Tuning an antibody against the cell division protein ZapA

The starting design was an antibody Fv that sat across a helix of ZapA, a cell division protein from Pseudomonadota, and reached onto a neighboring loop. Every structure and outcome here reflects a computed view of the interface, not a laboratory measurement.

Target sequence: MAQQLPYEVITATGEKISFEFPLHAETQSAMRVSQLLTAVLGVVDRELRVLGNTANGDVMQALAMALAVRTAMLHAPYAVGRRLATDLAVGALGAAAHCVRDQGSVGHG

Starting design: VH: QVQLQESGPGLVKPSQTLSLTCSFSGFSANPVYIDIGWIRQPSGKGLEWLAHIRVADRKIYNPSLKSRLTISKDTSKNQVSLKITSVTAADTAVYFCAHRGLFKKILGYWGQGTLVTVSS VL: DIQMTQSTSSLSASVGDRVTITCRASQSIDSVLNWYQQKPGKAVKLLIYYASNLQSGVPSRFSGSGSGTDYTLTISSLQQEDFATYFCQQDKSDPLTFGQGTKLEIK

Predicted starting complex, target first:
Amino acid sequence: MAQQLPYEVITATGEKISFEFPLHAETQSAMRVSQLLTAVLGVVDRELRVLGNTANGDVMQALAMALAVRTAMLHAPYAVGRRLATDLAVGALGAAAHCVRDQGSVGHG
Amino acid sequence: QVQLQESGPGLVKPSQTLSLTCSFSGFSANPVYIDIGWIRQPSGKGLEWLAHIRVADRKIYNPSLKSRLTISKDTSKNQVSLKITSVTAADTAVYFCAHRGLFKKILGYWGQGTLVTVSS
Amino acid sequence: DIQMTQSTSSLSASVGDRVTITCRASQSIDSVLNWYQQKPGKAVKLLIYYASNLQSGVPSRFSGSGSGTDYTLTISSLQQEDFATYFCQQDKSDPLTFGQGTKLEIK
Repeated sequence: MAQQLPYEVITATGEKISFEFPLHAETQSAMRVSQLLTAVLGVVDRELRVLGNTANGDVMQALAMALAVRTAMLHAPYAVGRRLATDLAVGALGAAAHCVRDQGSVGHG
Repeated sequence: QVQLQESGPGLVKPSQTLSLTCSFSGFSANPVYIDIGWIRQPSGKGLEWLAHIRVADRKIYNPSLKSRLTISKDTSKNQVSLKITSVTAADTAVYFCAHRGLFKKILGYWGQGTLVTVSS
Repeated sequence: DIQMTQSTSSLSASVGDRVTITCRASQSIDSVLNWYQQKPGKAVKLLIYYASNLQSGVPSRFSGSGSGTDYTLTISSLQQEDFATYFCQQDKSDPLTFGQGTKLEIK
């Protein structure tokens, strides 16, 4: 059963951070979720390099507002969309508390 | 193949604590997203929502009953439990559990219900 | 709390009839209104969600309409298996609340 989405990022200092994000049974494509997540993080990373020092609070606020904008675009009553967005955020943030960090290994792949 | 089944004591004496269990199966979801609520129906009367346990054990109670209710989830057993303290005859009802899906946020799956009678 | 009122507690009808059941909310619920069917000894069955969307596996003779505070469930041609009690329920805000129910009886 596809209960989780494994996901990895590499920090600027070469640290590997591994996540196990929870998936809901109604998820249509874990692959598409992973691809979209990578694309979003990639765009943010590129903008941060171009603009120099951006405050972490500003980055987090922009991501939260992006979720809010996508929620407002849903073809569902607002109360339903807001609860969906909140539940997904809570699930993802809960998983982030248990991420695994791997120092200093820079291999292929 | 989603299934919910209530289990309860059948008969409870006044002033005791009523304990109910909802066993669920057929979900392939991560248990963190399970959202199960309890609804009761006294004989010949309407449906009354009691409580929900939502994502990450967020708990919502009917305000008129909140002081007497405790909901909890045991993901290792695929169970959600409800306790009602200090029961009276007014707590005699059929008790249902129901699953609220994440994307639609609707009570799409209900158990068959279990009758609890509060009597001396 | 949002009060849900089904002004008719009991309704008599014959097989083949068109039946309409109404539900009123004490304040606007933005179409976050669901309809359920209940038969004795059976699990409660969701029929309509968000006022007008037919749940999978529910016959097309069932339909829902309404907005704001006023909602209706319609059965276009009543069948023998449709004799049951029907409840509306709002999920706009906690606590979730149900209408008192409308029992549909054979005439």

Numbering runs sequentially along each chain, and antibody residues are marked VH or VL. VH Tyr33, Leu102 and Phe103 bridged the target's Pro22 to Glu26 stretch and its helix around Leu84 and Leu88. VL Val32 and Tyr50 covered target Pro77 and Val80. Salt bridges joined VH Lys105 to target Asp87 and VL Asp91 to target Arg83.

Round one introduced VH R54K and G101R, and the modelled complex seemed far more tightly bound. VH Arg54 had sat near the like charge of target Arg83, whereas the lysine paired with target Asp87. VH Gly101 had only grazed target Glu26, and the arginine formed a salt bridge with it. Better charge matching probably outweighed the loss of backbone hydrogen bonds to target Pro22 and Leu23. This became the best design so far.

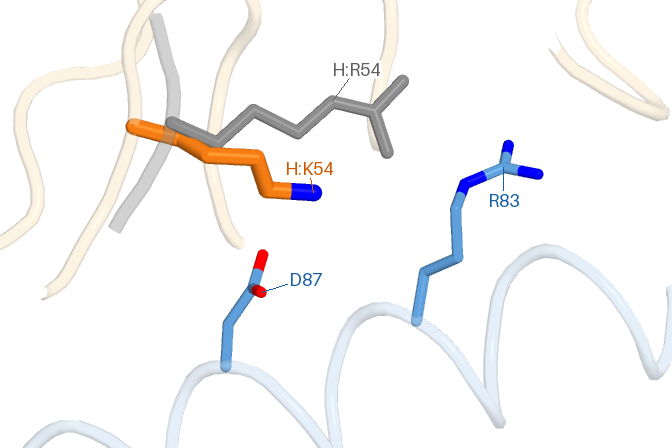
VH R54K near target Arg83 and Asp87, with the old side chain gray, the new one orange and target residues blue. Dashes in these pictures mark polar contacts in a single prediction; the description keeps to bonds found in a majority of the models.

Round two tried VH S28T and F103E, and the complex was predicted to be far less stable. VH Ser28 had been peripheral, but VH Phe103 had rested against target Glu26 and Leu84. The variant could not be placed reliably, perhaps because glutamate suited neither an acidic neighbor nor a hydrophobic one. Neither mutation was kept.

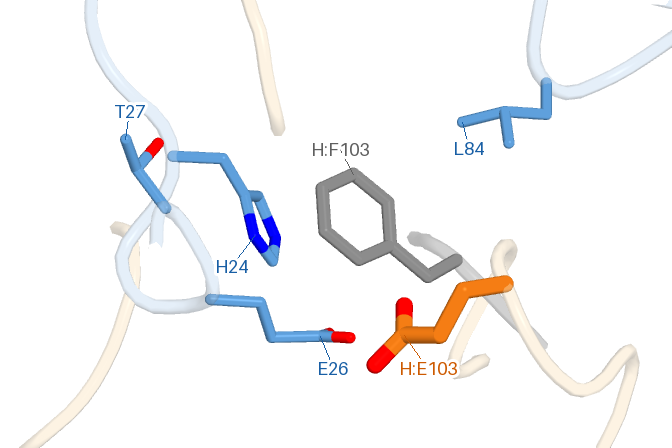
VH F103E, overlaid on the earlier pose, near target Glu26 and Leu84.

With VH S28H and VL K92E in round three, the predicted interaction was essentially unaffected. The histidine, like the serine, merely brushed the target's N-terminus. VL Glu92 kept the lysine's contact with target Ala79 and its backbone hydrogen bond to target Arg83, which may explain why reversing the charge mattered so little. The round one design stayed.

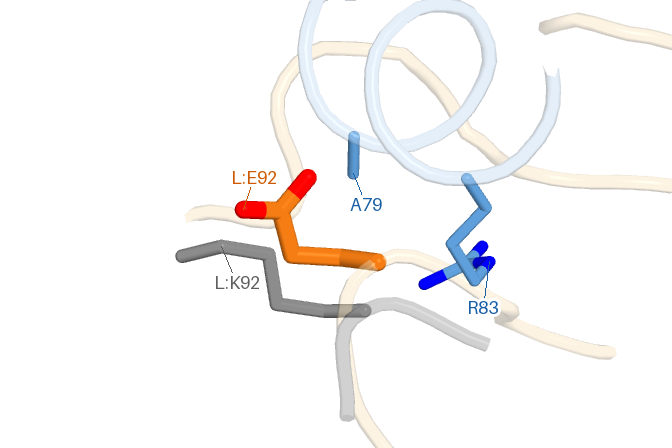
VL K92E beside target Ala79 and Arg83.

For round four's VH Y33E and VL Y50R, the computed verdict was strongly unfavorable. VH Tyr33 had spanned target Pro22, Leu23, His24, Leu88 and Gly91, while VL Tyr50 had covered target Pro77 and Val80. Charges probably made poor substitutes for rings on these largely nonpolar patches. No trustworthy arrangement emerged, and both were dropped.

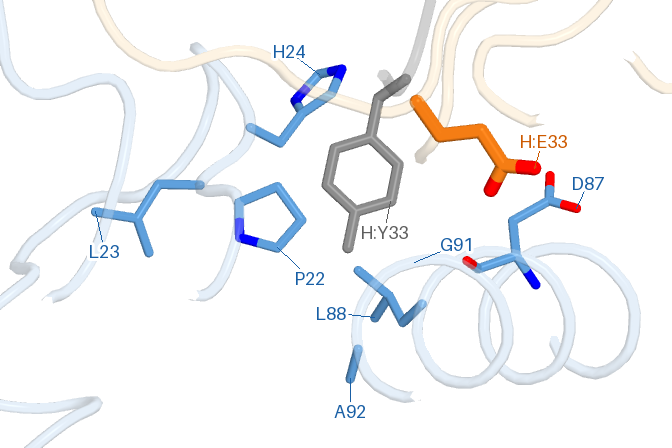
VH Y33E, overlaid on the earlier pose, among target Pro22, His24 and Leu88.

Given VH L102F and VL D30V in round five, predicted binding dropped sharply. VH Leu102 had nestled among target His24, Leu84 and Asp87, whereas VL Asp30 had hardly reached target Pro77. The larger ring may not have fitted, though the variant's placement was too uncertain to tell. The pair was discarded.

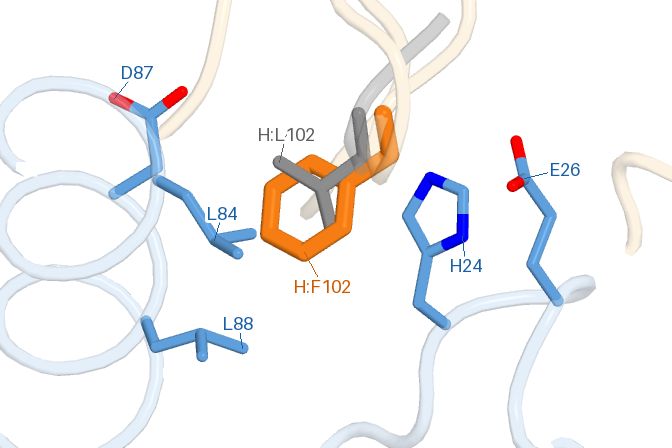
VH L102F among target His24, Leu84 and Asp87.

In round six, with VH S28V and Y33N, expected affinity fell far below that of the best design so far. The discarded variant had no dependable binding mode. Asparagine was probably too small and polar to replace the ring between target Pro22 and Leu88.

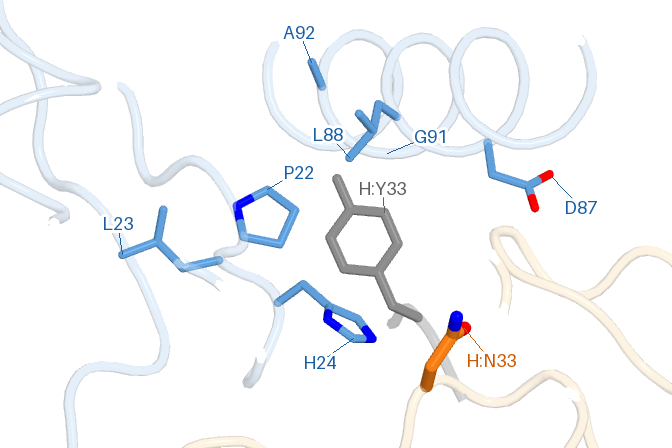
VH Y33N, overlaid on the earlier pose, among target Pro22, His24 and Leu88.

Round seven brought VH V55I and L102K, and the modelled complex seemed far more loosely bound. VH Val55 had leaned on target Asp87 and Val90. Lysine at VH 102 might have reached Asp87, but would also have put a charge beside target Leu84. The geometry remained unresolved, and neither mutation stayed.

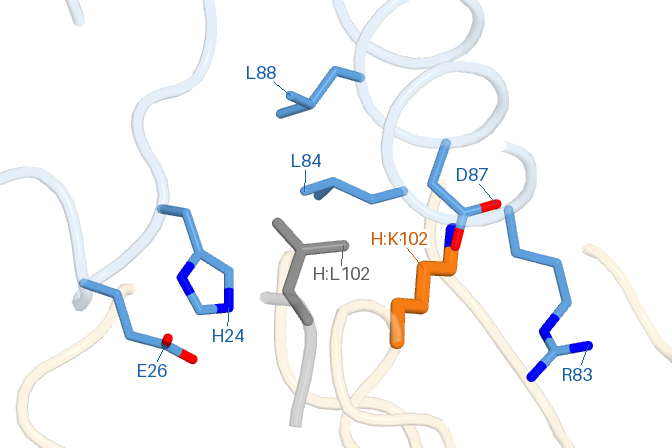
VH L102K, overlaid on the earlier pose, near target His24, Leu84 and Asp87.

When the binder acquired VH A56G and F103L in round eight, the complex was predicted to be far less stable. VH Ala56 had only skimmed target Val90, and leucine preserved the hydrophobic character facing target Leu84. The variant had no reliable placement, which the earlier contacts did not explain, and it was set aside.

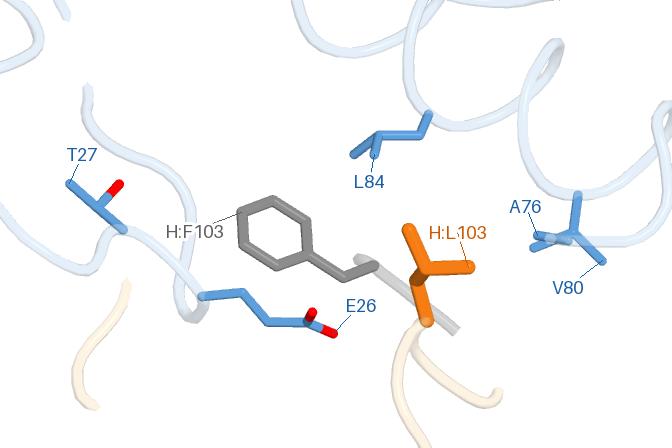
VH F103L near target Glu26, Val80 and Leu84.

Round nine combined VH L102A and F103V with VL Y50H, and the predicted interaction suffered badly. Both VH side chains that had met at target Leu84 shrank, as did the ring over target Pro77 and Val80. Lost packing was a plausible cause, though no credible structure showed it. None was retained.

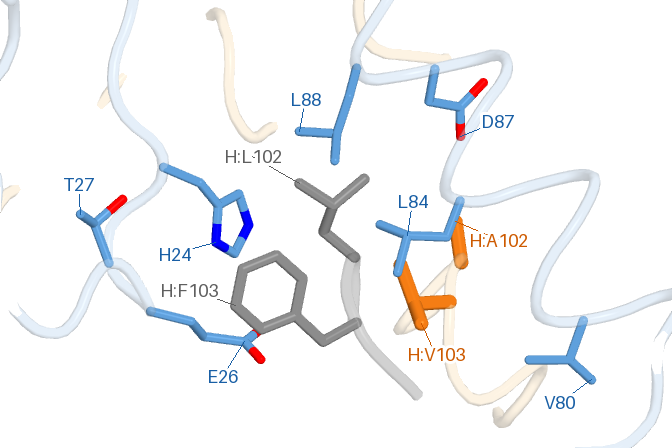
VH L102A and F103V, overlaid on the earlier pose, near target His24, Glu26 and Leu84.

On VH A29L and V55F in round ten, the computed verdict was strongly unfavorable. VH Ala29 had lain against target Gln3, and VH Val55 against target Asp87 and Val90. Either larger replacement may have crowded its site. The variant found no convincing fit and was dropped.

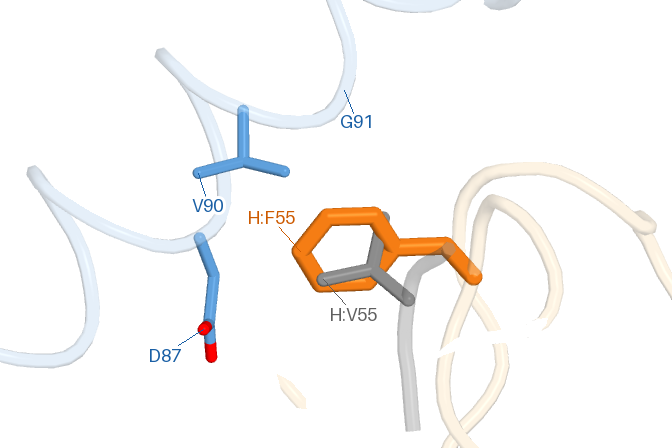
VH V55F beside target Asp87, Val90 and Gly91.

With VH N30S and R101G in round eleven, predicted binding dropped steeply. The serine lost the asparagine's hydrogen bond to the backbone of target Gln3, though it gained a backbone bond with target Leu23. The glycine gave up the salt bridge to target Glu26. Together with round one, this suggested that the bridge mattered. The round one design remained in place.

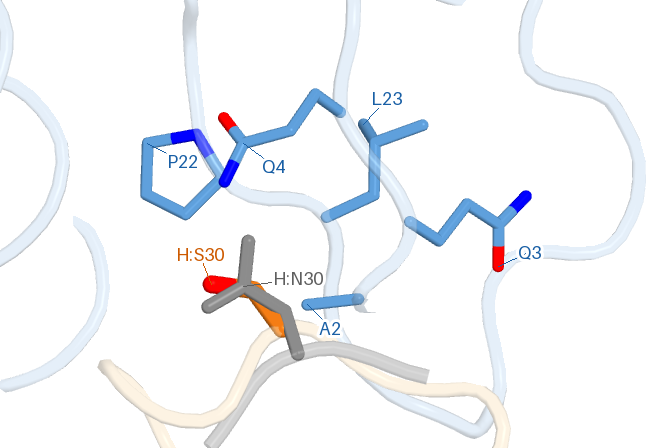
VH N30S near target Gln3, Pro22 and Leu23.

For round twelve's VH F103L and K105Q with VL K92Y, expected affinity rose. VH Leu103 still touched target Glu26 and Leu84, and added contact with target His24 and a backbone hydrogen bond to Glu26. VH Gln105 traded a salt bridge with target Asp87 for hydrogen bonds to both Arg83 and Asp87, so a neutral amide may suit that oppositely charged pair. VL Tyr92 stayed against target Ala79 but lost the backbone bond to Arg83. No mutation could be credited alone, and all three entered the best design so far.

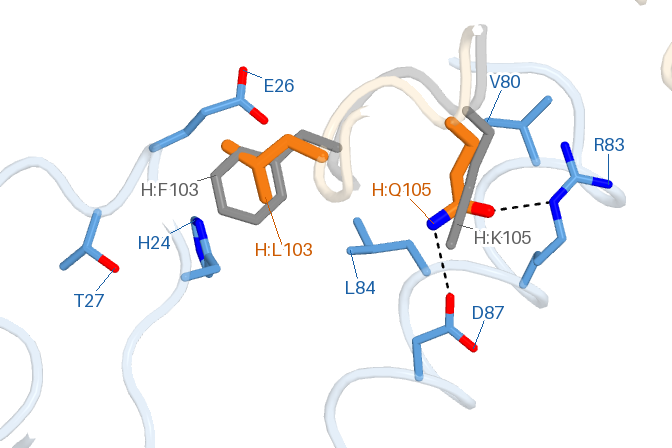
VH K105Q and F103L near target Glu26, Arg83, Leu84 and Asp87.

Round thirteen tried VH L103F with VL S52N and Y92V, and the modelled complex seemed about as tightly bound. Phenylalanine kept the leucine's contacts and also reached target Thr27. VL 52 made no lasting contact either way, and VL Val92 only grazed target Ala79. Either hydrophobic residue apparently served at VH 103. The round twelve design stayed.

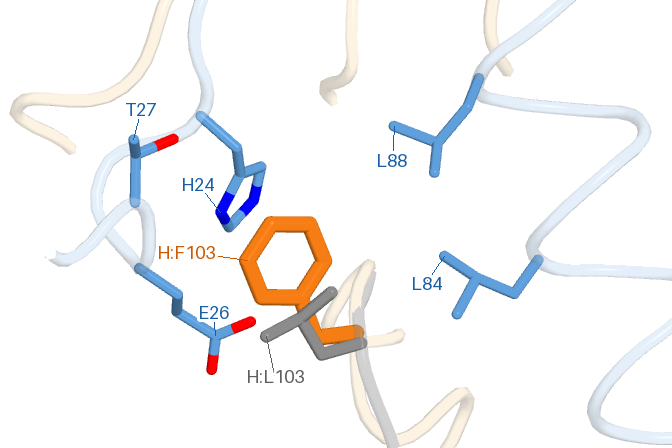
VH L103F near target His24, Glu26, Thr27 and Leu84.

With VH D35N and A56G in round fourteen, the complex was predicted to be more stable. VH Asp35 had sat near target Asp87, and asparagine plausibly relieved that repulsion without making a steady contact itself. VH Gly56 still only skimmed target Val90, but VH Arg58 now settled against it. Both mutations were carried forward. The best design so far thus held both of round eight's mutations, suggesting that their effect depended on their surroundings.

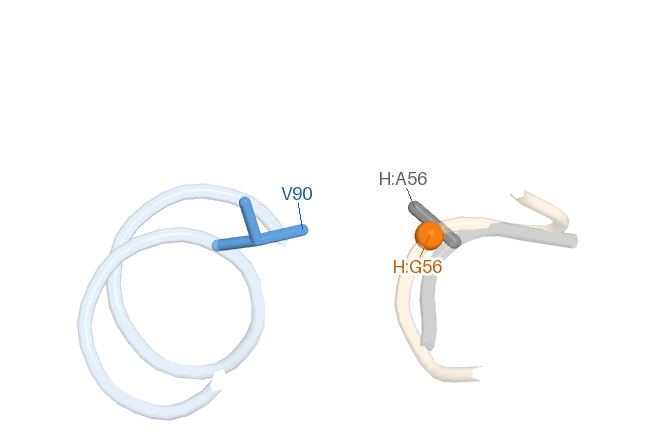
VH A56G beside target Val90.

Round fifteen introduced VH P31S and L103I with VL D91S, and the predicted interaction suffered. Isoleucine kept the packing but lost the backbone hydrogen bond to target Glu26, and VL Ser91 lost the salt bridge to target Arg83. Next to the replaced proline, VH Asn30 let go of target Gln3. Any of these losses could have contributed, and the mutations were not kept.

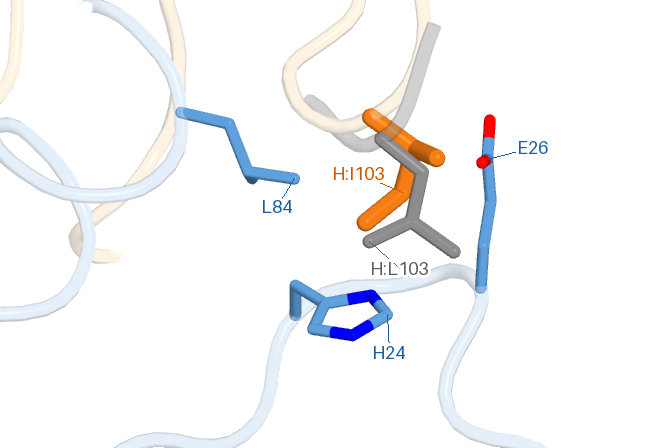
VH L103I near target His24, Glu26 and Leu84.

The best design overall came from round fourteen and carried VH D35N, R54K, A56G, G101R, F103L and K105Q, plus VL K92Y. It was predicted to bind far better than the start, with moderate confidence in the modelled interface.

Final design: VH: QVQLQESGPGLVKPSQTLSLTCSFSGFSANPVYINIGWIRQPSGKGLEWLAHIKVGDRKIYNPSLKSRLTISKDTSKNQVSLKITSVTAADTAVYFCAHRRLLKQILGYWGQGTLVTVSS VL: DIQMTQSTSSLSASVGDRVTITCRASQSIDSVLNWYQQKPGKAVKLLIYYASNLQSGVPSRFSGSGSGTDYTLTISSLQQEDFATYFCQQDYSDPLTFGQGTKLEIK

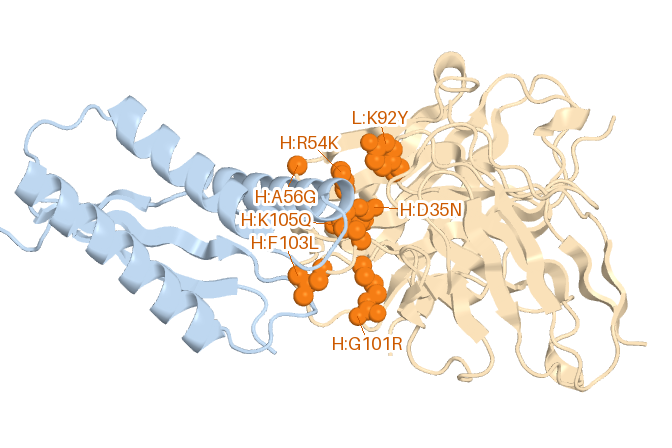
The whole final complex, with the target pale blue, the binder pale orange and side chains that differ from the start as orange spheres.

Because mutations always came in groups, the lessons for single positions are inferences. The predictions favored a hydrophobic core between the target's loop and helix: tyrosine at VH 33, leucine at VH 102, and leucine or phenylalanine at VH 103, flanked by VH Val55 and VL Tyr50. Around it they favored matched polar partners: VH Arg101 for target Glu26, VH Lys54 and Arg58 for target Asp87, VL Asp91 for target Arg83, and neutral amides at VH 30, 35 and 105. They disfavored designs that put charges or much smaller side chains in the core, added bulk at VH 29, 55 or 102, or gave up the salt bridges to target Glu26 or Arg83.